Student: The target is an RTX toxin-activating lysine-acyltransferase, or possibly one domain of it. Its sequence is: MQKIDPALGATTTEVNSAIYETVGQIVSLLSHSPMHRHFPVSDVTDLILPPVLKGQYRLYKNEFGAAIALVYWGYFSDQARDKFLGCKDILSIDEWTSGSTVFVTDFIAPFGQAKSIVKDLKTNVFPNDVVYALRYEGVGKPRTSVSKFYGINAKNSA

The starting minibinder is: MSDFNFTPTQQLMLRRAAERADGSSIAWFEDLLRHITDPEDREFVQRLKDEAEAEHARRLRRR

Folding the sequences together gives this model.
Amino acid sequence: MQKIDPALGATTTEVNSAIYETVGQIVSLLSHSPMHRHFPVSDVTDLILPPVLKGQYRLYKNEFGAAIALVYWGYFSDQARDKFLGCKDILSIDEWTSGSTVFVTDFIAPFGQAKSIVKDLKTNVFPNDVVYALRYEGVGKPRTSVSKFYGINAKNSA
Amino acid sequence: MSDFNFTPTQQLMLRRAAERADGSSIAWFEDLLRHITDPEDREFVQRLKDEAEAEHARRLRRR
Repeated sequence: MQKIDPALGATTTEVNSAIYETVGQIVSLLSHSPMHRHFPVSDVTDLILPPVLKGQYRLYKNEFGAAIALVYWGYFSDQARDKFLGCKDILSIDEWTSGSTVFVTDFIAPFGQAKSIVKDLKTNVFPNDVVYALRYEGVGKPRTSVSKFYGINAKNSA
Repeated sequence: MSDFNFTPTQQLMLRRAAERADGSSIAWFEDLLRHITDPEDREFVQRLKDEAEAEHARRLRRR
């Protein structure tokens, strides 16, 4: 079955109604985050939606169907990874699928579920991959750092 | 060099707000400063707020 990407298609005759629901749930989630609730719509559409429109995200919901976390990622070339880490310009939609490096670019989990989300990524989303992500170094440390984790079927091949 | 507890996406959004340098962007930085406790993160946001205020004032003077 050929999948039509609504963001890339010249015709979107099969608009996935789930994307509209997903966007609404993402906005609801962002509203609970002091960092994210002030984002203008243009920042959401320019910086968050591109990986979501490519299906490169996972939205976590509680038992009542309310969004409690979002993780999204890119499949980066070296150039796209460096551009992302450089913080100087937005990635184009094509740069989000520019290579083979799986890079989780953001975790939005204002209710504290990061450990279970990482377990889900390792088990169900990226079982065969090395996944790169950002790790925060804590108060008084100079920066976040790039770290990596392995899906349950992936090993260091040295 | 800039080492903060913001993701690259968050840093980019904050920088874009500073470039807009409008009243709503400045109010956003003020709200963030009420919630952020990490001294380095506060310094980063304060610098962006100062830049936005300077640019806003420059636009009002327009010469």

Where does it sit?

Tutor: Against target helices, loops and strands that present hydrophobic Met35, Phe39, Leu47 and Phe84, along with acidic Asp43 and Asp46. All structures and binding outcomes here are computed rather than measured, and may be mistaken.

Student: Binder Pro8 touches target Phe84, Leu85, Cys87 and Leu134, and binder Met13 touches target Phe39, Asp43, Leu47 and Ile48. Would switching to Pro8→Arg with Met13→Pro improve our hit?

Tutor: No, it's predicted to be a lateral change. The binder shifts, with Arg8 meeting target Tyr136 and Pro13 keeping target Phe39 and Leu47. New contacts may offset lost ones.

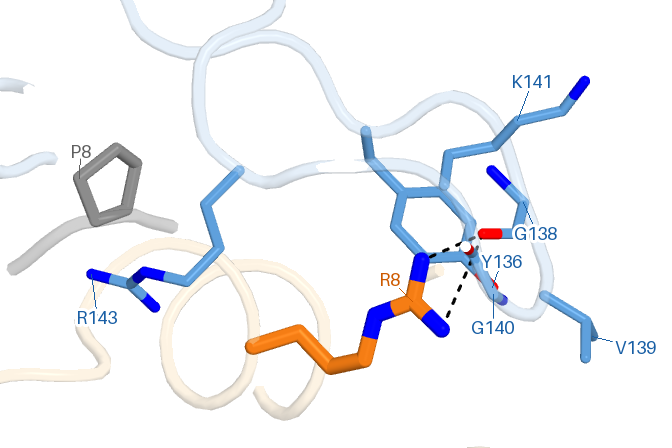
Pro8→Arg, with the old binder overlaid on the new pose: old side chain gray, new orange, and target residues, including Tyr136 and Arg143, blue. Throughout, dashed lines are the polar contacts of just the one model drawn; the text counts only contacts that most of the models share.

Student: Binder Thr9 rests on target Leu47. Should we expect Thr9→Met to help?

Tutor: No, expect no meaningful change. Methionine also reaches target Phe84, but binder Thr7 loses target Tyr136, perhaps cancelling the gain.

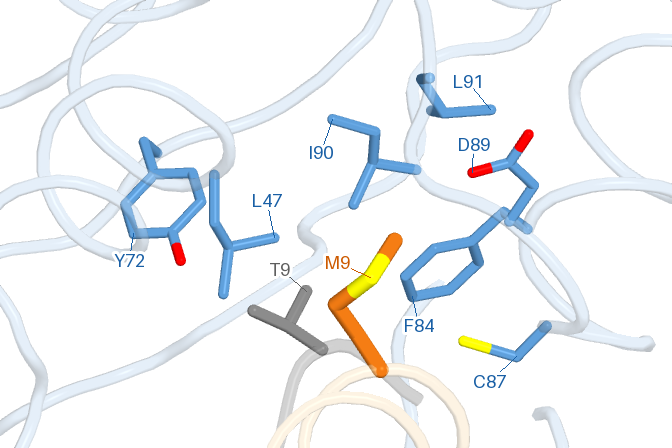
Thr9→Met beside target Leu47, Tyr72 and Phe84.

Student: Binder Arg15 grazes target Cys87, and binder Glu40 grazes target Gly140 and Lys141. Do Arg15→Pro and Glu40→Lys make the association less stable?

Tutor: Yes, far less stable in the prediction, with no reliable placement. Proline may disrupt the first helix, or lysine may repel target Lys141; this candidate cannot separate the two.

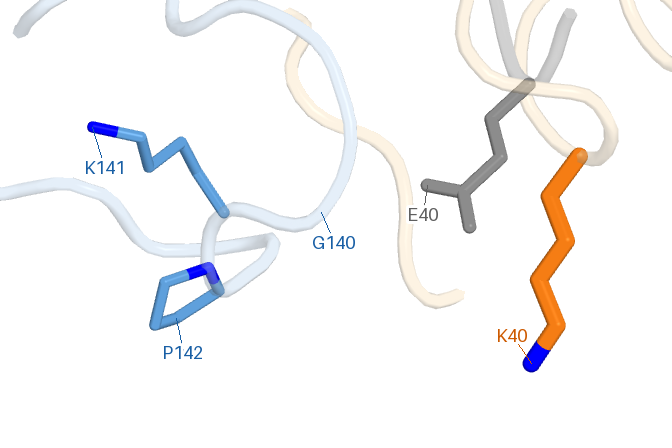
Glu40→Lys with target Gly140, Lys141 and Pro142.

Student: Binder Asp3 brushes target Arg143. Would a candidate pairing Asp3→Gln with Glu40→Asp be an improvement?

Tutor: No, the prediction is a sideways move. Gln3 still brushes target Arg143 and Asp40 has no lasting contact, suggesting both are peripheral.

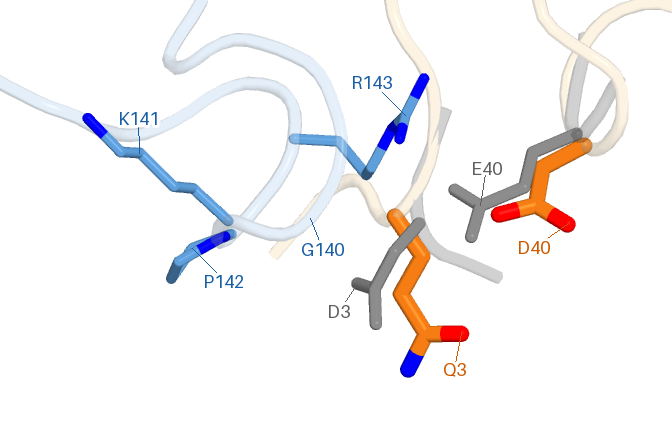
Glu40→Asp and Asp3→Gln with target Lys141 and Arg143.

Student: Binder Phe6, in the opening loop, lies against target Met35. If we introduce Phe6→His, should the binder improve?

Tutor: No, expect a steep decline, with no dependable bound arrangement. The smaller, more polar ring probably makes a poor partner for methionine.

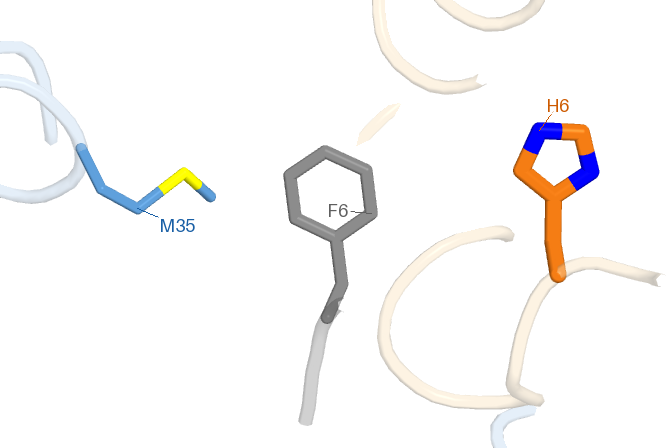
Phe6→His overlaid on the earlier pose, beside target Met35.

Student: Binder Trp28, in the second helix, contacts target His38 and Phe39, while binder Phe44 has no regular target partner. Do Trp28→Leu and Phe44→Tyr destabilize the association?

Tutor: No, it is predicted to become more stable, and this candidate becomes the current lead. Leu28 keeps both contacts, and Tyr44 stays off the interface. Binder Ser2 gains backbone hydrogen bonds with target Arg143 and Thr144, and binder Arg15 bonds to the backbone of target Cys87. The smaller leucine may let the binder settle differently, though neither mutation is tested alone.

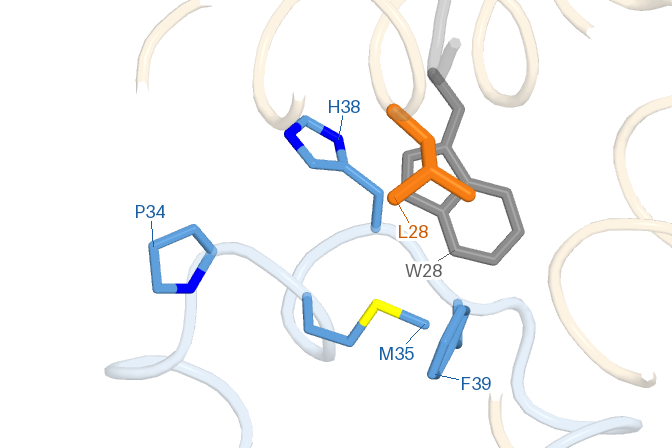
Trp28→Leu beside target His38 and Phe39.

Student: Binder Leu12, in the first helix, nestles against target Leu47, Asp89 and Ile90. Would swapping the current lead for Leu12→Ala improve our hit?

Tutor: No, a predicted setback. Alanine reaches only target Leu47, probably leaving this patch underfilled.

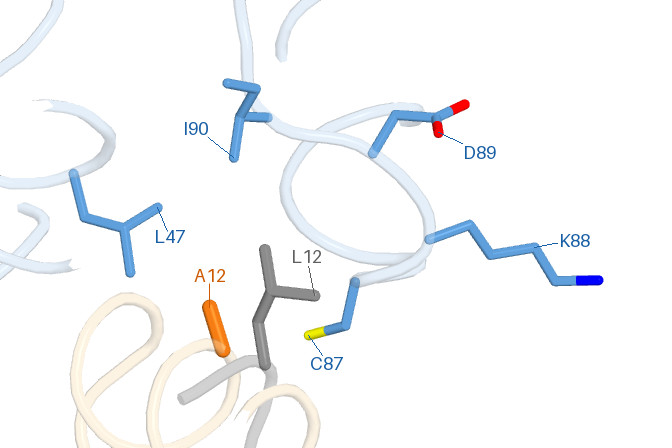
Leu12→Ala with target Leu47, Asp89 and Ile90.

Student: Binder Met1 touches target Leu85, Ser145 and Val146. Should we expect a gain from Met1→Ala?

Tutor: No, expect little difference. Alanine only skims target Thr144 and Ser145, so packing at this tip seems dispensable.

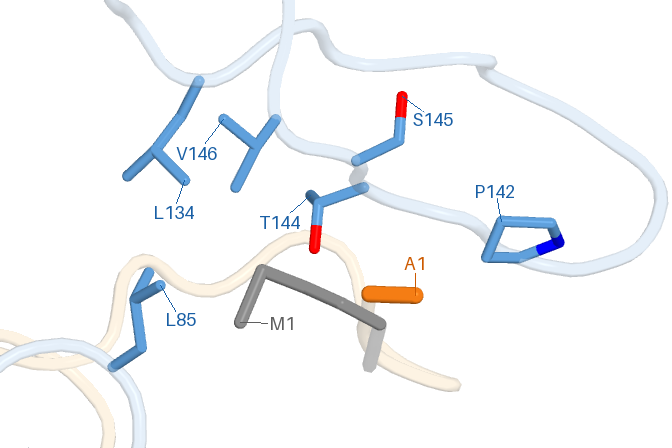
Met1→Ala with target Leu85, Ser145 and Val146.

Student: Binder Met13, in the first helix, now contacts target Phe39, Leu47 and Ile48. Does Met13→Ile weaken the association?

Tutor: No, the modelled association becomes far more stable, making this the current lead. Ile13 sits against target Met35 and Phe39. Binder Thr9 gains a hydrogen bond to the backbone of target Thr105, and binder Asp31 meets target Pro34. A compact, branched hydrophobic side chain may fit here better than flexible methionine.

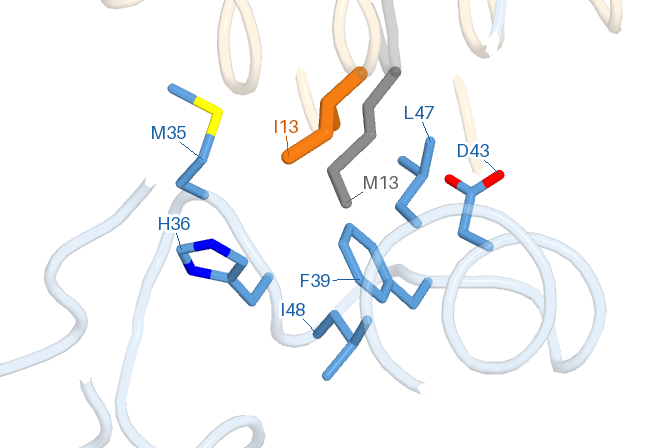
Met13→Ile among target Met35, Phe39 and Leu47.

Student: Near that isoleucine, binder Arg16 forms salt bridges with target Asp43 and Asp46. Would Ile13→His with Arg16→Glu improve on the current lead?

Tutor: No, a large predicted setback, without a trustworthy pose. Glutamate probably repels the aspartates, and histidine brings polarity to a hydrophobic patch. Either could be responsible.

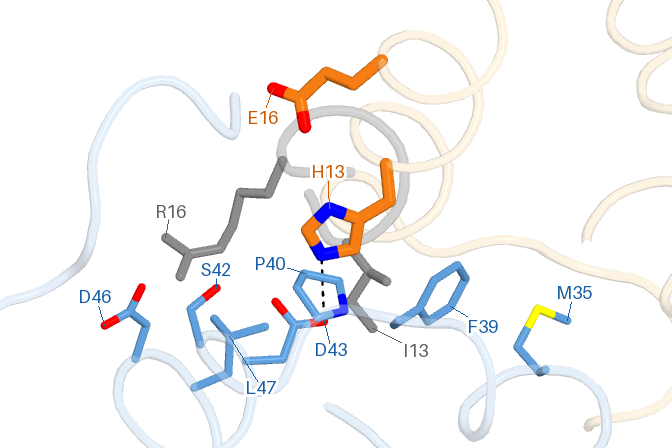
Ile13→His and Arg16→Glu with target Met35, Phe39, Asp43 and Asp46.

Student: Binder Thr7 touches target Leu134, and binder Arg15 bonds to the backbone of target Cys87. Should Thr7→Ser with Arg15→Lys help?

Tutor: No, expect much the same. Serine keeps target Leu134, and lysine bonds to the backbone of target Lys88, so both apparently fill similar roles.

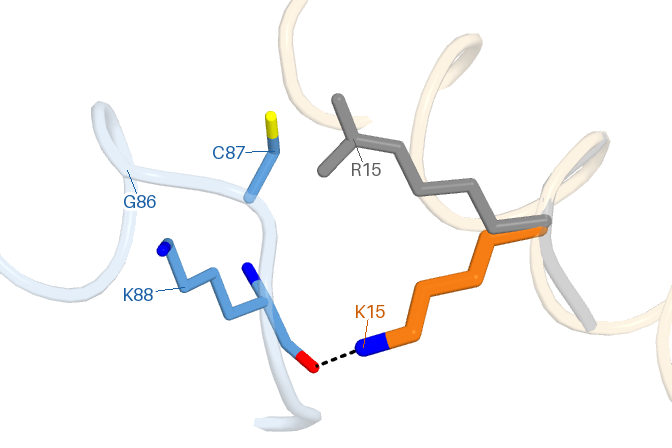
Arg15→Lys beside target Cys87 and Lys88.

Student: Binder Phe4 grazes target Arg143 and Thr144, while binder Thr9 bonds to target Thr105 and touches target Asp106. Do Phe4→Gln and Thr9→Met make the complex less stable?

Tutor: No, it is predicted to be more stable, and both mutations join the current lead. Gln4 has no persistent contact, Met9 lies among target Leu47, Tyr72, Phe84 and Asp106, and binder Arg20 gains a salt bridge with target Asp43. Filling that largely hydrophobic recess may help, but Thr9→Met alone is neutral in the starting design, so the gain may depend on Gln4 or the intervening mutations.

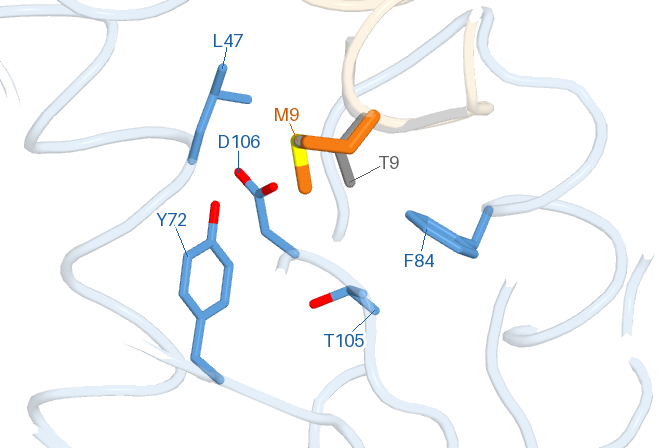
Thr9→Met among target Leu47, Tyr72, Phe84 and Asp106.

Student: Binder Asn5 makes a backbone hydrogen bond to target Thr144. Binder Asp31 touches target Pro34, pairs with target Arg37 and hydrogen-bonds to target His38. Would Asn5→Gln with Asp31→Pro improve our hit?

Tutor: No, a severe setback is predicted, and the placement becomes uncertain. Proline removes the charge and may distort the second helix, although Gln5 could contribute.

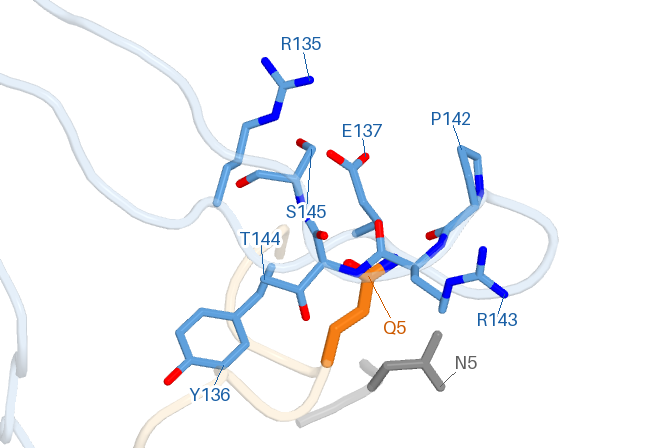
Asn5→Gln overlaid on the earlier pose, near target Tyr136 and Thr144.

Student: Binder Leu14 just reaches target Met35. If we introduce Leu14→Ile, should we expect improvement?

Tutor: No, expect no real change. Isoleucine contacts target Met35 more fully, but binder Leu32 loses target Pro34, possibly an even trade.

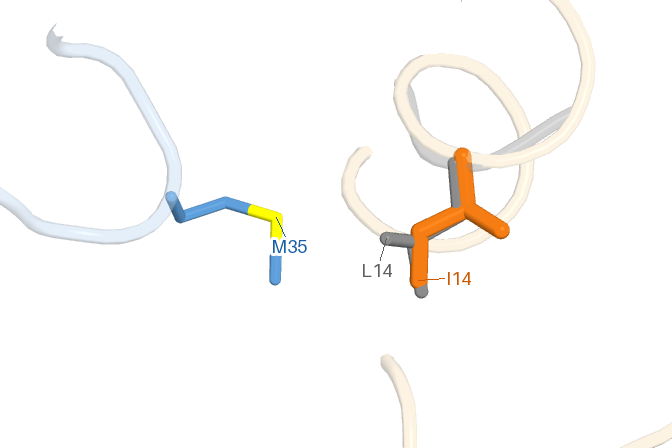
Leu14→Ile beside target Met35.

Student: Binder Asp3 now lacks a stable contact, and binder Leu12 still meets target Leu47, Asp89 and Ile90. Do Asp3→Gln and Leu12→Arg destabilize the association?

Tutor: Yes, predicted stability falls. Gln3 stays unengaged. Arg12 hydrogen-bonds to the backbones of target Lys83, Phe84 and Asp89 but loses target Ile90. Those bonds may not repay burying a charge, and Asp3→Gln appears harmless in its earlier pairing.

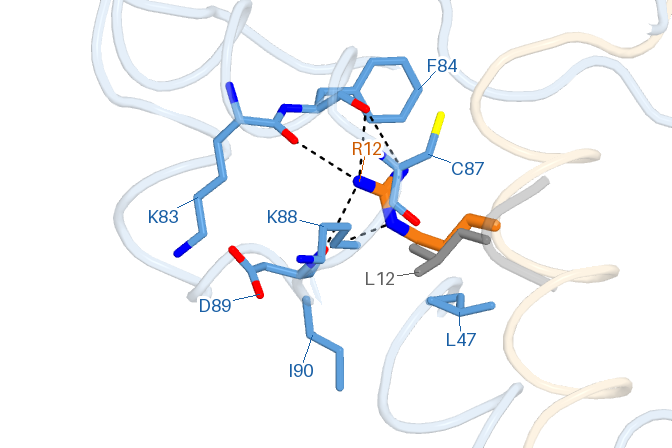
Leu12→Arg with target Leu47, Lys83, Phe84, Asp89 and Ile90.

Student: Binder Arg61, in the third helix, has no target partner. Would Arg61→Ala make a better lead?

Tutor: No, a lateral change in the prediction, probably because alanine is equally remote from the interface.

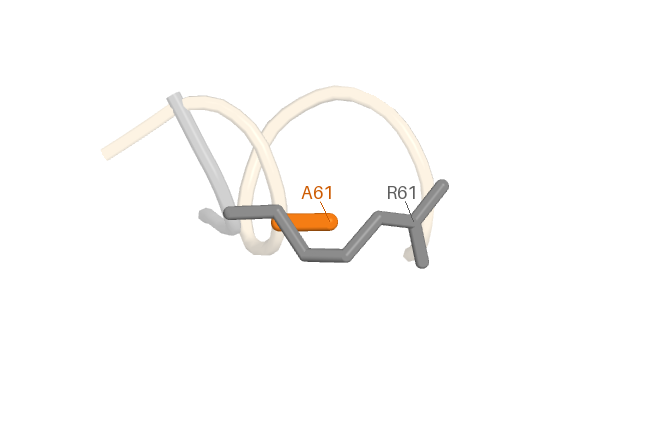
Arg61→Ala, with no target residue close enough to draw.

Student: Binder Asp41 and His56 also lack regular target contacts. Should Asp41→Asn with His56→Tyr improve things?

Tutor: No, expect no appreciable change. Neither replacement engages the target, which likely explains it.

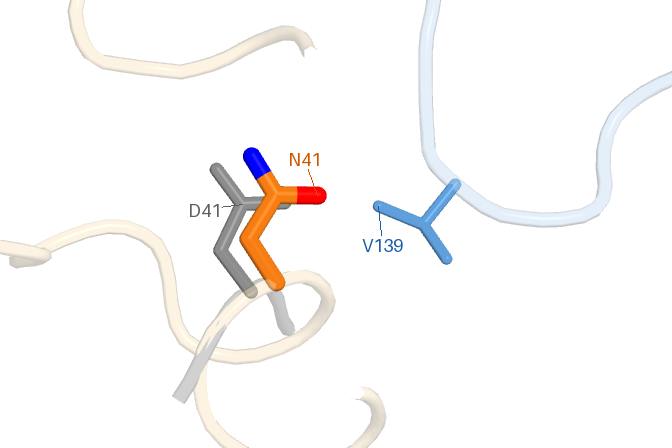
Asp41→Asn with target Val139.

Student: Binder Leu14 still grazes target Met35, and binder Arg15 engages target Cys87 and Lys88. Do Leu14→Ile and Arg15→Lys together reduce stability?

Tutor: No, computed stability is about the same. Ile14 rests on target Met35 while Lys15 loses the backbone hydrogen bond, perhaps balancing out. The current lead stays.

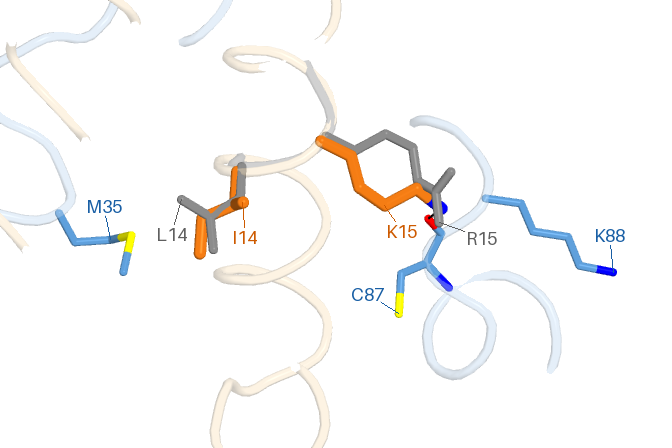
Arg15→Lys and Leu14→Ile with target Met35, Cys87 and Lys88.

Student: Which candidate is best overall?

Tutor: The one carrying Phe4→Gln, Thr9→Met, Met13→Ile, Trp28→Leu and Phe44→Tyr. It is predicted to bind far better than the start, with a confidently modelled interface. Its sequence is: MSDQNFTPMQQLILRRAAERADGSSIALFEDLLRHITDPEDREYVQRLKDEAEAEHARRLRRR

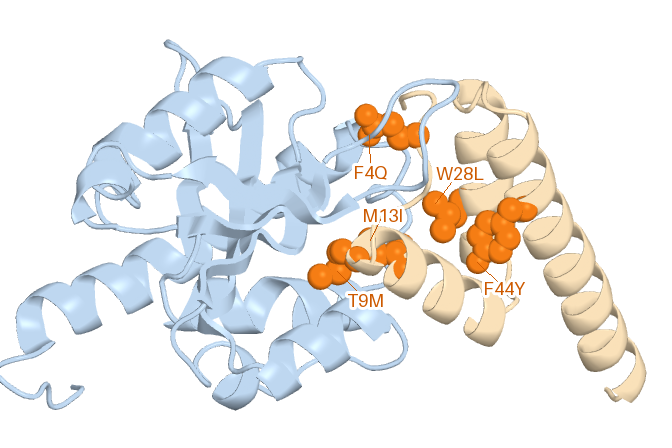
The final complex, with the target pale blue, the binder pale orange and side chains differing from the start as orange spheres.

Student: What does this target want from a binder?

Tutor: The predictions favor a hydrophobic face on and just before the first helix: Phe6 against target Met35, branched Ile13 against target Met35 and Phe39, and Leu12 against target Leu47 and Ile90. In the final setting, they also suit Met9 reaching target Tyr72 and Phe84, and Leu28, from the second helix, beside target His38.

Around that face, they favor complementary charges: binder Arg16 and Arg20 at the target's Asp43 and Asp46 patch, and binder Asp31 opposite target Arg37.

They argue against histidine at binder position 6 and against shrinking or charging position 12. Proline at 15 or 31, histidine at 13 and glutamate at 16 look risky, though each appears only in a paired mutation. Changes at the binder's tips or along its third helix show little predicted benefit of their own.